Engineer: The target is an AraC family transcription regulator from Actinomycetes, possibly just one domain of it.

Target sequence: MAHTLRDLLDDRLRPGVSLDEAARLLHAHPTHLVRAFGAAFGIAPHQYLMARRVELARRLLLDGRTPTAVAAETGFYDQSHLTRHFKRILGVTPGRYARAAPVHRR

Starting minibinder: MVEERFEELLRFYRENGGEYIKSLSETEEGRKLLEEMKKALVENPRKASSELFTMFVAFKLALRRRRRR

In silico complex, binder last:
Amino acid sequence: MAHTLRDLLDDRLRPGVSLDEAARLLHAHPTHLVRAFGAAFGIAPHQYLMARRVELARRLLLDGRTPTAVAAETGFYDQSHLTRHFKRILGVTPGRYARAAPVHRR
Amino acid sequence: MVEERFEELLRFYRENGGEYIKSLSETEEGRKLLEEMKKALVENPRKASSELFTMFVAFKLALRRRRRR
């Protein structure tokens, strides 16, 4: 159940999926789905989605994409939304991350 | 090599899920480990698996102690 929800979130990373829609697709009660996911992964489903979006965003920044383009490509509403989650998880802004990137890009 | 320690942690994470994150977050060793994971993720952005990144985020959030809801 939890691993199936993880795969669904990964498959629908950019548009996202609501808890109600996930529950219908997986034939599960929403409360059980959240508890099972938390037990399996230690985070809530929406936190997982945001984490996966940030993971993708940092790779795209290293490829030279702008923070504005990255926000749109990873399913964030805008650059501010991306920046909030990116900074919370990685400790720096997307722009700072891209400029301070190690020799990987070079 | 630098990932050897994280391989064992990932195995325990797969086997124990959120319980492992919770127990690890309650130790001083856990805080040091989180810094090591962050360093590895920053220095090796393309080598870190999505599973390791997920564990790091779960761990980081657990250590912040969820604010009173």

All structures and outcomes here are computed predictions, with no experimental test behind them.

The first mutant carries G17P and A58V. Binder Gly17 grazes the target's Ala39 and Ala40, while binder Ala58, in helix 4, rests against its Gly42 and Ile43. Is the effect on predicted affinity enhancing, neutral or detrimental?

Analyst: Enhancing, so this becomes the parent. The binder shifts, with Pro17 meeting the target's Phe41 and Val58 its Ile43, while binder Tyr13 leaves Phe41. Added nonpolar surface may help, but neither replacement can be credited separately.

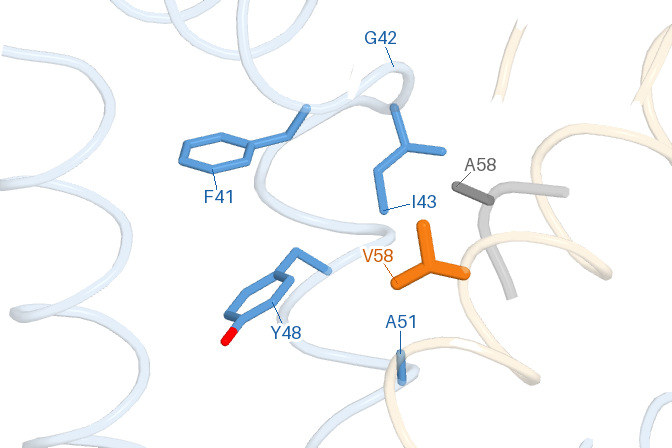
A58V near target Gly42 and Ile43, with the old side chain gray, the new one orange and target residues blue. Each close-up shows one of several predicted models, with close polar atoms joined by dashes; the description keeps to bonds found in a majority of the models.

Engineer: Next is T54L, where the threonine hydrogen-bonds to the target's Arg52. True or false: predicted binding weakens.

Analyst: False; it is about the same, and the parent stays. Leucine lies against the target's Ala51 and Arg52, perhaps making up in nonpolar contact for the lost bond.

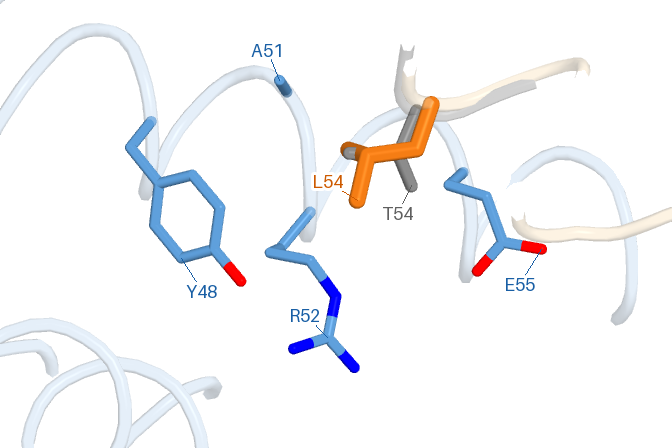
T54L beside target Ala51 and Arg52.

Engineer: Now T54L joins K38R, R64Q and R65N. Binder Lys38 touches target Leu90, Thr54 bonds to target Arg52, Arg64 sits against target Arg88, and Arg65 has no steady partner. Does this help or hurt?

Analyst: It helps predicted binding, and all four carry forward. Arg38 hydrogen-bonds to the target's Leu90 backbone, Gln64 to its Arg88 and Asn65 to its Gln47. T54L alone was neutral, so the gain plausibly comes from these bonds and from relieving repulsion between arginines.

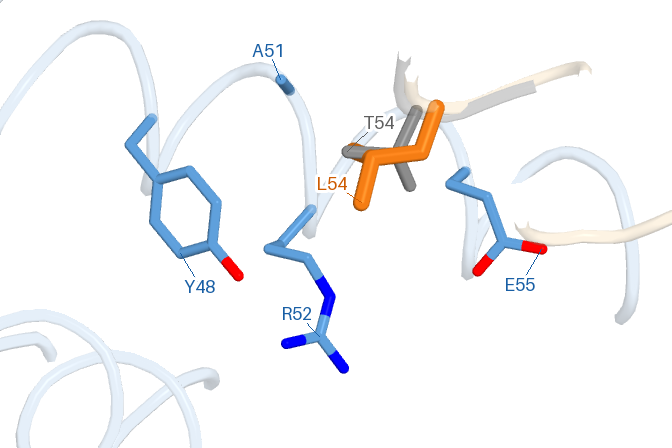
T54L with target Tyr48, Ala51, Arg52 and Glu55.

Engineer: How would you classify I21V, L41I and S50E together? Binder Ile21 has no lasting contact, Leu41 brushes target Tyr97, and Ser50 hydrogen-bonds to target Glu55 and Arg59.

Analyst: Neutral in the prediction, so none is kept. Val21 reaches the target's Gly42, and Ile41 stays peripheral. Glu50 forms a salt bridge with the target's Arg59 but approaches its negative Glu55, so attraction and repulsion may cancel.

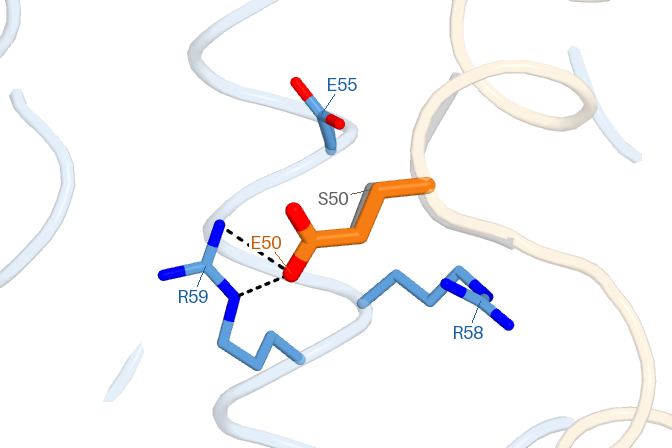
S50E near target Glu55 and Arg59.

Engineer: Take F53L. This helix 4 phenylalanine nestles against the target's Val54, Glu55, Arg58 and Leu90. True or false: the mutant is expected to bind less well.

Analyst: True. Leucine keeps the target's Glu55 and Arg58 but loses its Val54 and Leu90. The smaller side chain probably underfills this hydrophobic site.

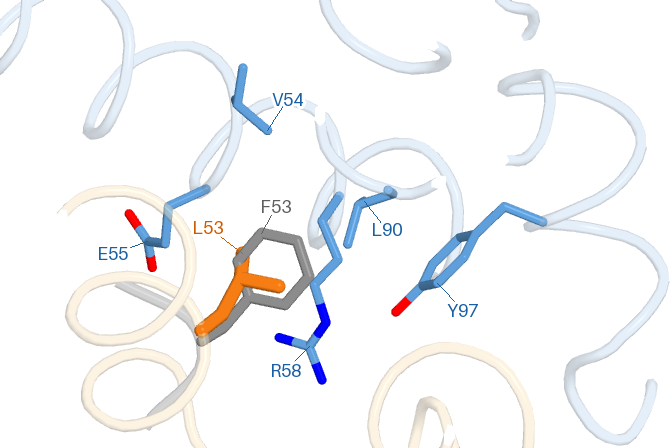
F53L among target Val54, Glu55, Arg58 and Leu90.

Engineer: Binder Leu61 leans on the target's Gln47. Does L61M help or hurt?

Analyst: Neither, as modelled, so leucine stays. Flexible methionine also reaches the target's Ile43, Met50, Ala51 and Ile89, but touching more residues brings no evident benefit.

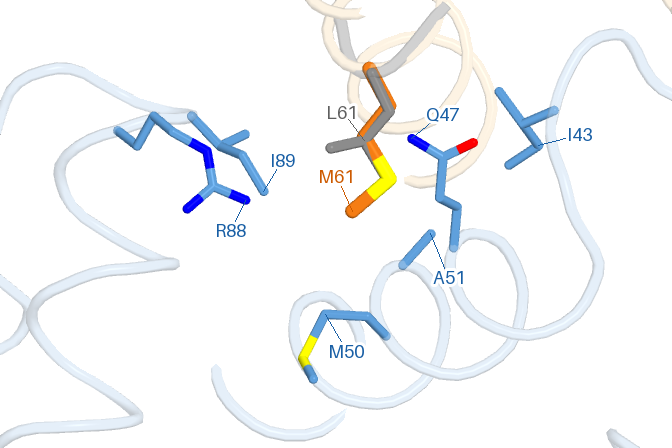
L61M amid target Ile43, Gln47, Met50, Ala51 and Ile89.

Engineer: Classify I21V with A48P. Binder Ile21 lacks a steady partner, and Ala48, in the loop before helix 4, hydrogen-bonds through its backbone to target Arg58.

Analyst: Predicted to be neutral, leaving the parent unchanged. Val21 touches the target's Gly42, and Pro48 preserves the backbone bond, presumably because proline still offers a carbonyl oxygen.

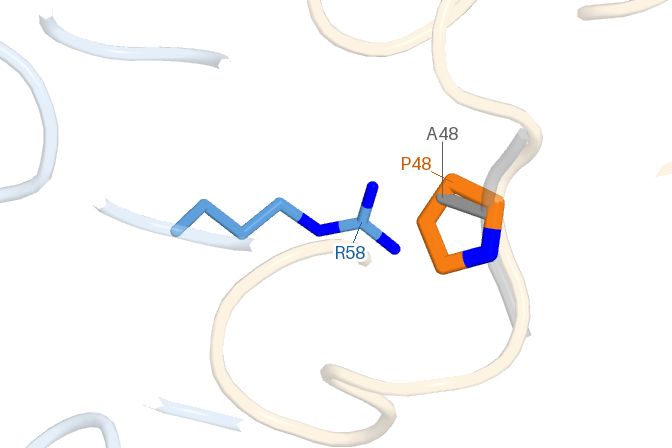
A48P beside target Arg58.

Engineer: Consider P17I, A48F, F56T and L61H. Binder Pro17 touches the target's Phe41, Ala48 its Arg58, Phe56 its Ile89 and Leu90, and Leu61 its Gln47. True or false: predicted binding falls.

Analyst: True, and steeply. No reliable bound arrangement emerges, so new contacts cannot be described. Putting more polar residues at binder positions 56 and 61 may spoil hydrophobic packing, but any of the four could be responsible.

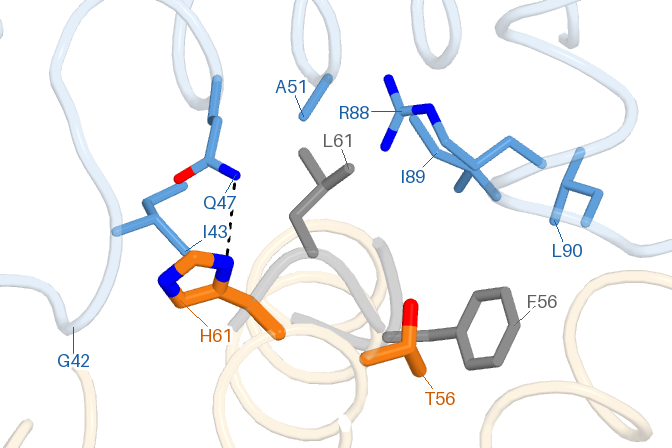
L61H and F56T with target Gln47, Ile89 and Leu90.

Engineer: Does S50E with K60S help or hurt? Binder Ser50 bonds to target Glu55 and Arg59, and Lys60 lies along target Ile89.

Analyst: Neither, by prediction, and the parent stands. Glu50 again sits between the target's attractive Arg59 and repulsive Glu55. Ser60 scarcely reaches its Ile89, suggesting that the lysine's contact is dispensable.

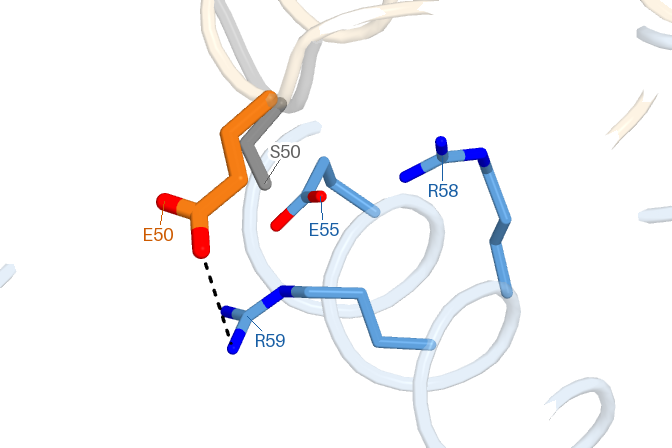
S50E with target Glu55, Arg58 and Arg59.

Engineer: F53Y adds a hydroxyl to the ring that contacts target Val54, Glu55, Arg58 and Leu90. Enhancing, neutral or detrimental?

Analyst: Detrimental to predicted affinity. Tyr53 hydrogen-bonds to the target's Ala51 backbone but loses its Arg58, and binder Leu54 leaves that alanine. Accommodating the hydroxyl may disturb the fit. With leucine also poorer, the site seems particular about shape.

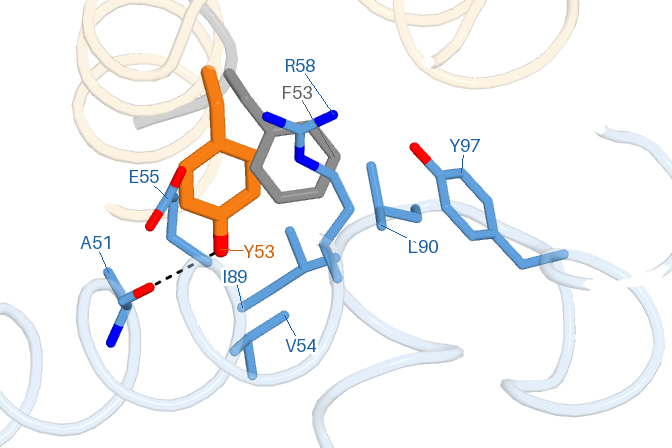
F53Y among target Ala51, Val54, Arg58 and Leu90.

Engineer: Binder Ser49, in the loop, only skims the target's Arg58. True or false: S49W weakens modelled binding.

Analyst: True. Tryptophan gains no real contact, and binder Pro45 loses its backbone bond to that arginine. The bulky ring may unsettle the loop.

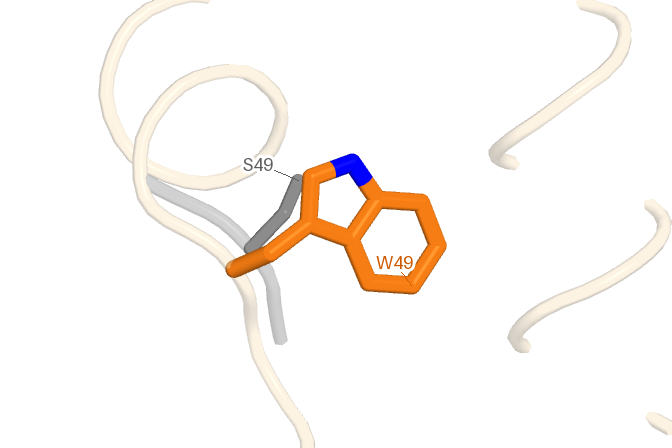
S49W, with no target residue near enough to draw.

Engineer: F12E, I21V and S25V change residues in binder helices 1 and 2 that have no steady target contact. Help or hurt?

Analyst: They help in the prediction, giving a new parent. Val21 just grazes the target's Phe41 and Gly42, while Glu12 and Val25 make no lasting contact. The contacts don't explain the gain.

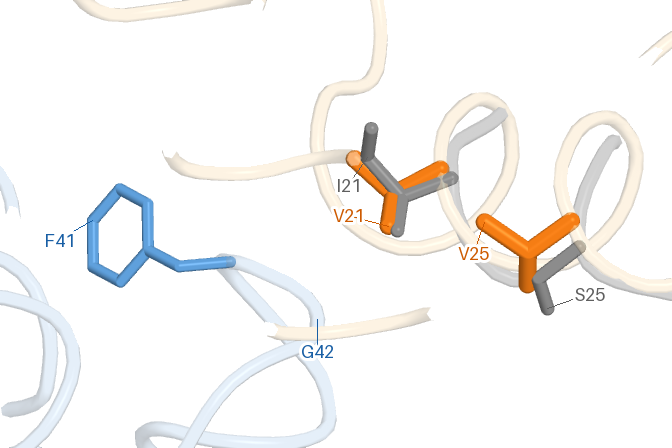
I21V and S25V with target Phe41 and Gly42.

Engineer: Classify L41Y, A62I and N65T. Binder Leu41 brushes the target's Tyr97, Ala62 skims its Gly42 and Ile43, and Asn65 bonds to its Gln47.

Analyst: Strongly detrimental, as computed. Tyr41 remains marginal, Ile62 meets the target's Ile43, and Thr65 keeps the bond. Binder Gly18 loses its backbone bond to target Ala40, while binder Tyr13 returns to target Phe41. Added bulk may displace the binder, though the cause isn't isolated.

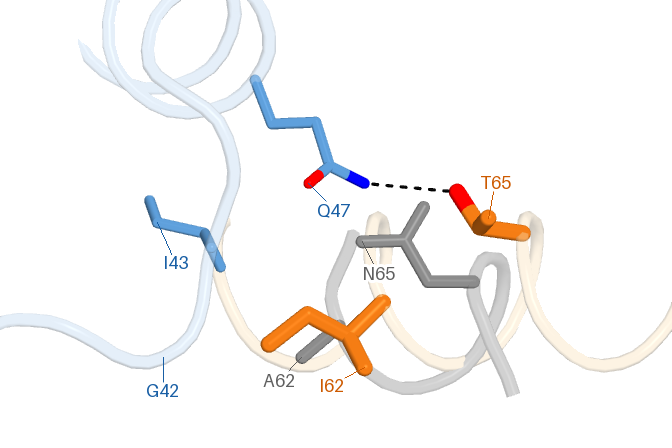
A62I and N65T near target Gly42, Ile43 and Gln47.

Engineer: Next come R38K and L61R. Binder Arg38 bonds to the target's Leu90 backbone, and Leu61 now contacts its Gln47, Ala51 and Ile89. True or false: expected affinity drops.

Analyst: True, by a large margin. Lys38 loses the bond, and binder Val42 parts from target Leu90 and Val92. Arg61 touches the target's Ile43 and Gln47 but not its Ala51 or Ile89. Both the missing bond and a charge at a largely nonpolar site could contribute.

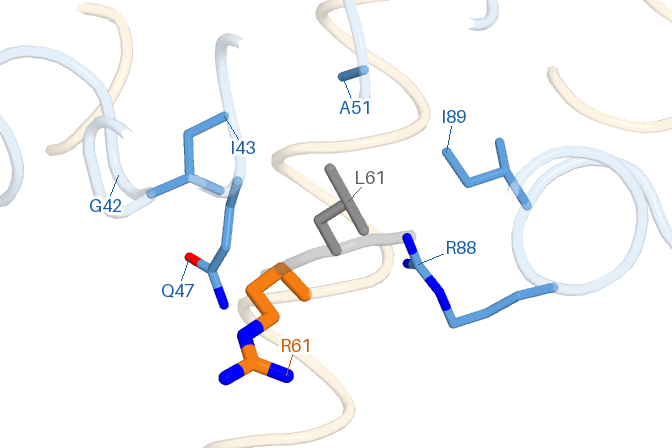
L61R near target Ile43, Gln47, Ala51 and Ile89.

Engineer: What about V57W, L61T and Q64Y? Binder Val57 and Leu61 both touch target Ala51 and Ile89, and Gln64 bonds to target Arg88. Help or hurt?

Analyst: They hurt predicted binding. Trp57 extends to the target's Val54, His85 and Leu90, but Thr61 loses its Ala51 and Ile89, and Tyr64 touches its Arg88 without bonding. Binder Ala48 also loses its bond to target Arg58. Tryptophan may be too large, though the other replacements could equally explain this.

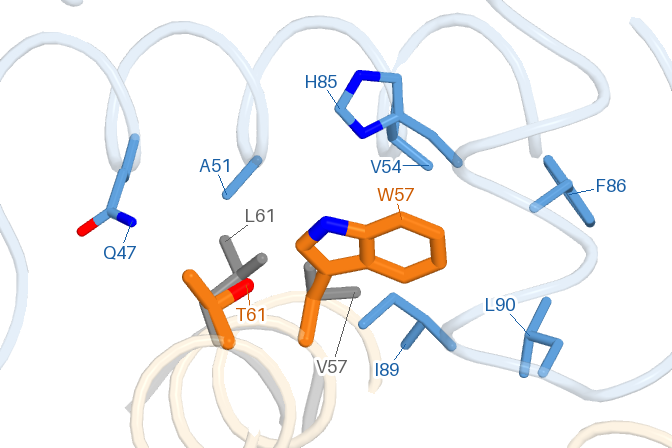
V57W and L61T with target Ala51, Val54, His85 and Ile89.

Engineer: Binder Arg66, late in helix 4, has no steady target partner. Is R66Y enhancing, neutral or detrimental?

Analyst: Enhancing, according to the prediction, and it is kept. Tyr66 has no steady partner either. Trimming the binder's positive charge might matter, but the contacts offer no explanation.

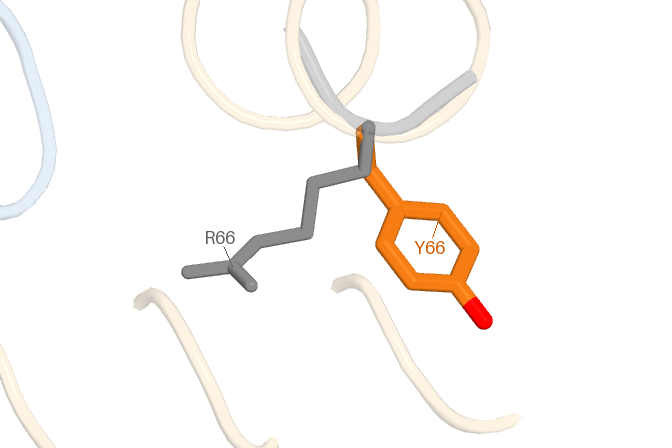
R66Y, with no target residue within drawing range.

Engineer: Which design comes out best overall?

Analyst: That mutant, which is predicted to bind far better than the start, with a confidently modelled interface. It carries F12E, G17P, I21V, S25V, K38R, T54L, A58V, R64Q, R65N and R66Y.

Final sequence: MVEERFEELLREYRENPGEYVKSLVETEEGRKLLEEMRKALVENPRKASSELFLMFVVFKLALQNYRRR

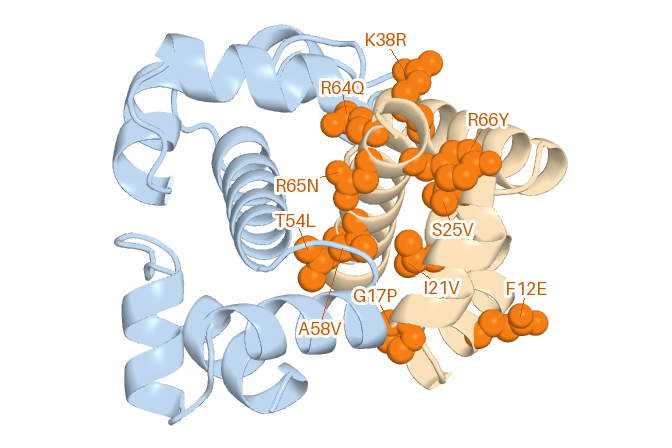
The final complex, with the target pale blue, the binder pale orange and side chains differing from the start as orange spheres.

Engineer: So what does this target want from a binder?

Analyst: The predictions favor a nonpolar face on binder helix 4, covering the target's Ala51, Val54, Ile89 and Leu90. Phenylalanine at binder position 53 has the clearest support, alongside Val57 and leucine or methionine at 61. Binder Pro17 and Val58 add nonpolar contact with the target's Phe41 and Ile43.

Around that face, they favor hydrogen bonds: binder Arg38 to the target's Leu90 backbone, neutral Gln64 and Asn65 to its Arg88 and Gln47, and the binder's loop backbone at Pro45 and Ala48 to its Arg58. Binder positions 50, 54 and 60 appear more tolerant.

They disfavor leucine or tyrosine at binder position 53 and tryptophan at 49. Polar or charged residues at 61, extra bulk at 57 or 62, and a positive charge facing the target's Arg88 also look unfavorable, though that evidence comes only from combined replacements.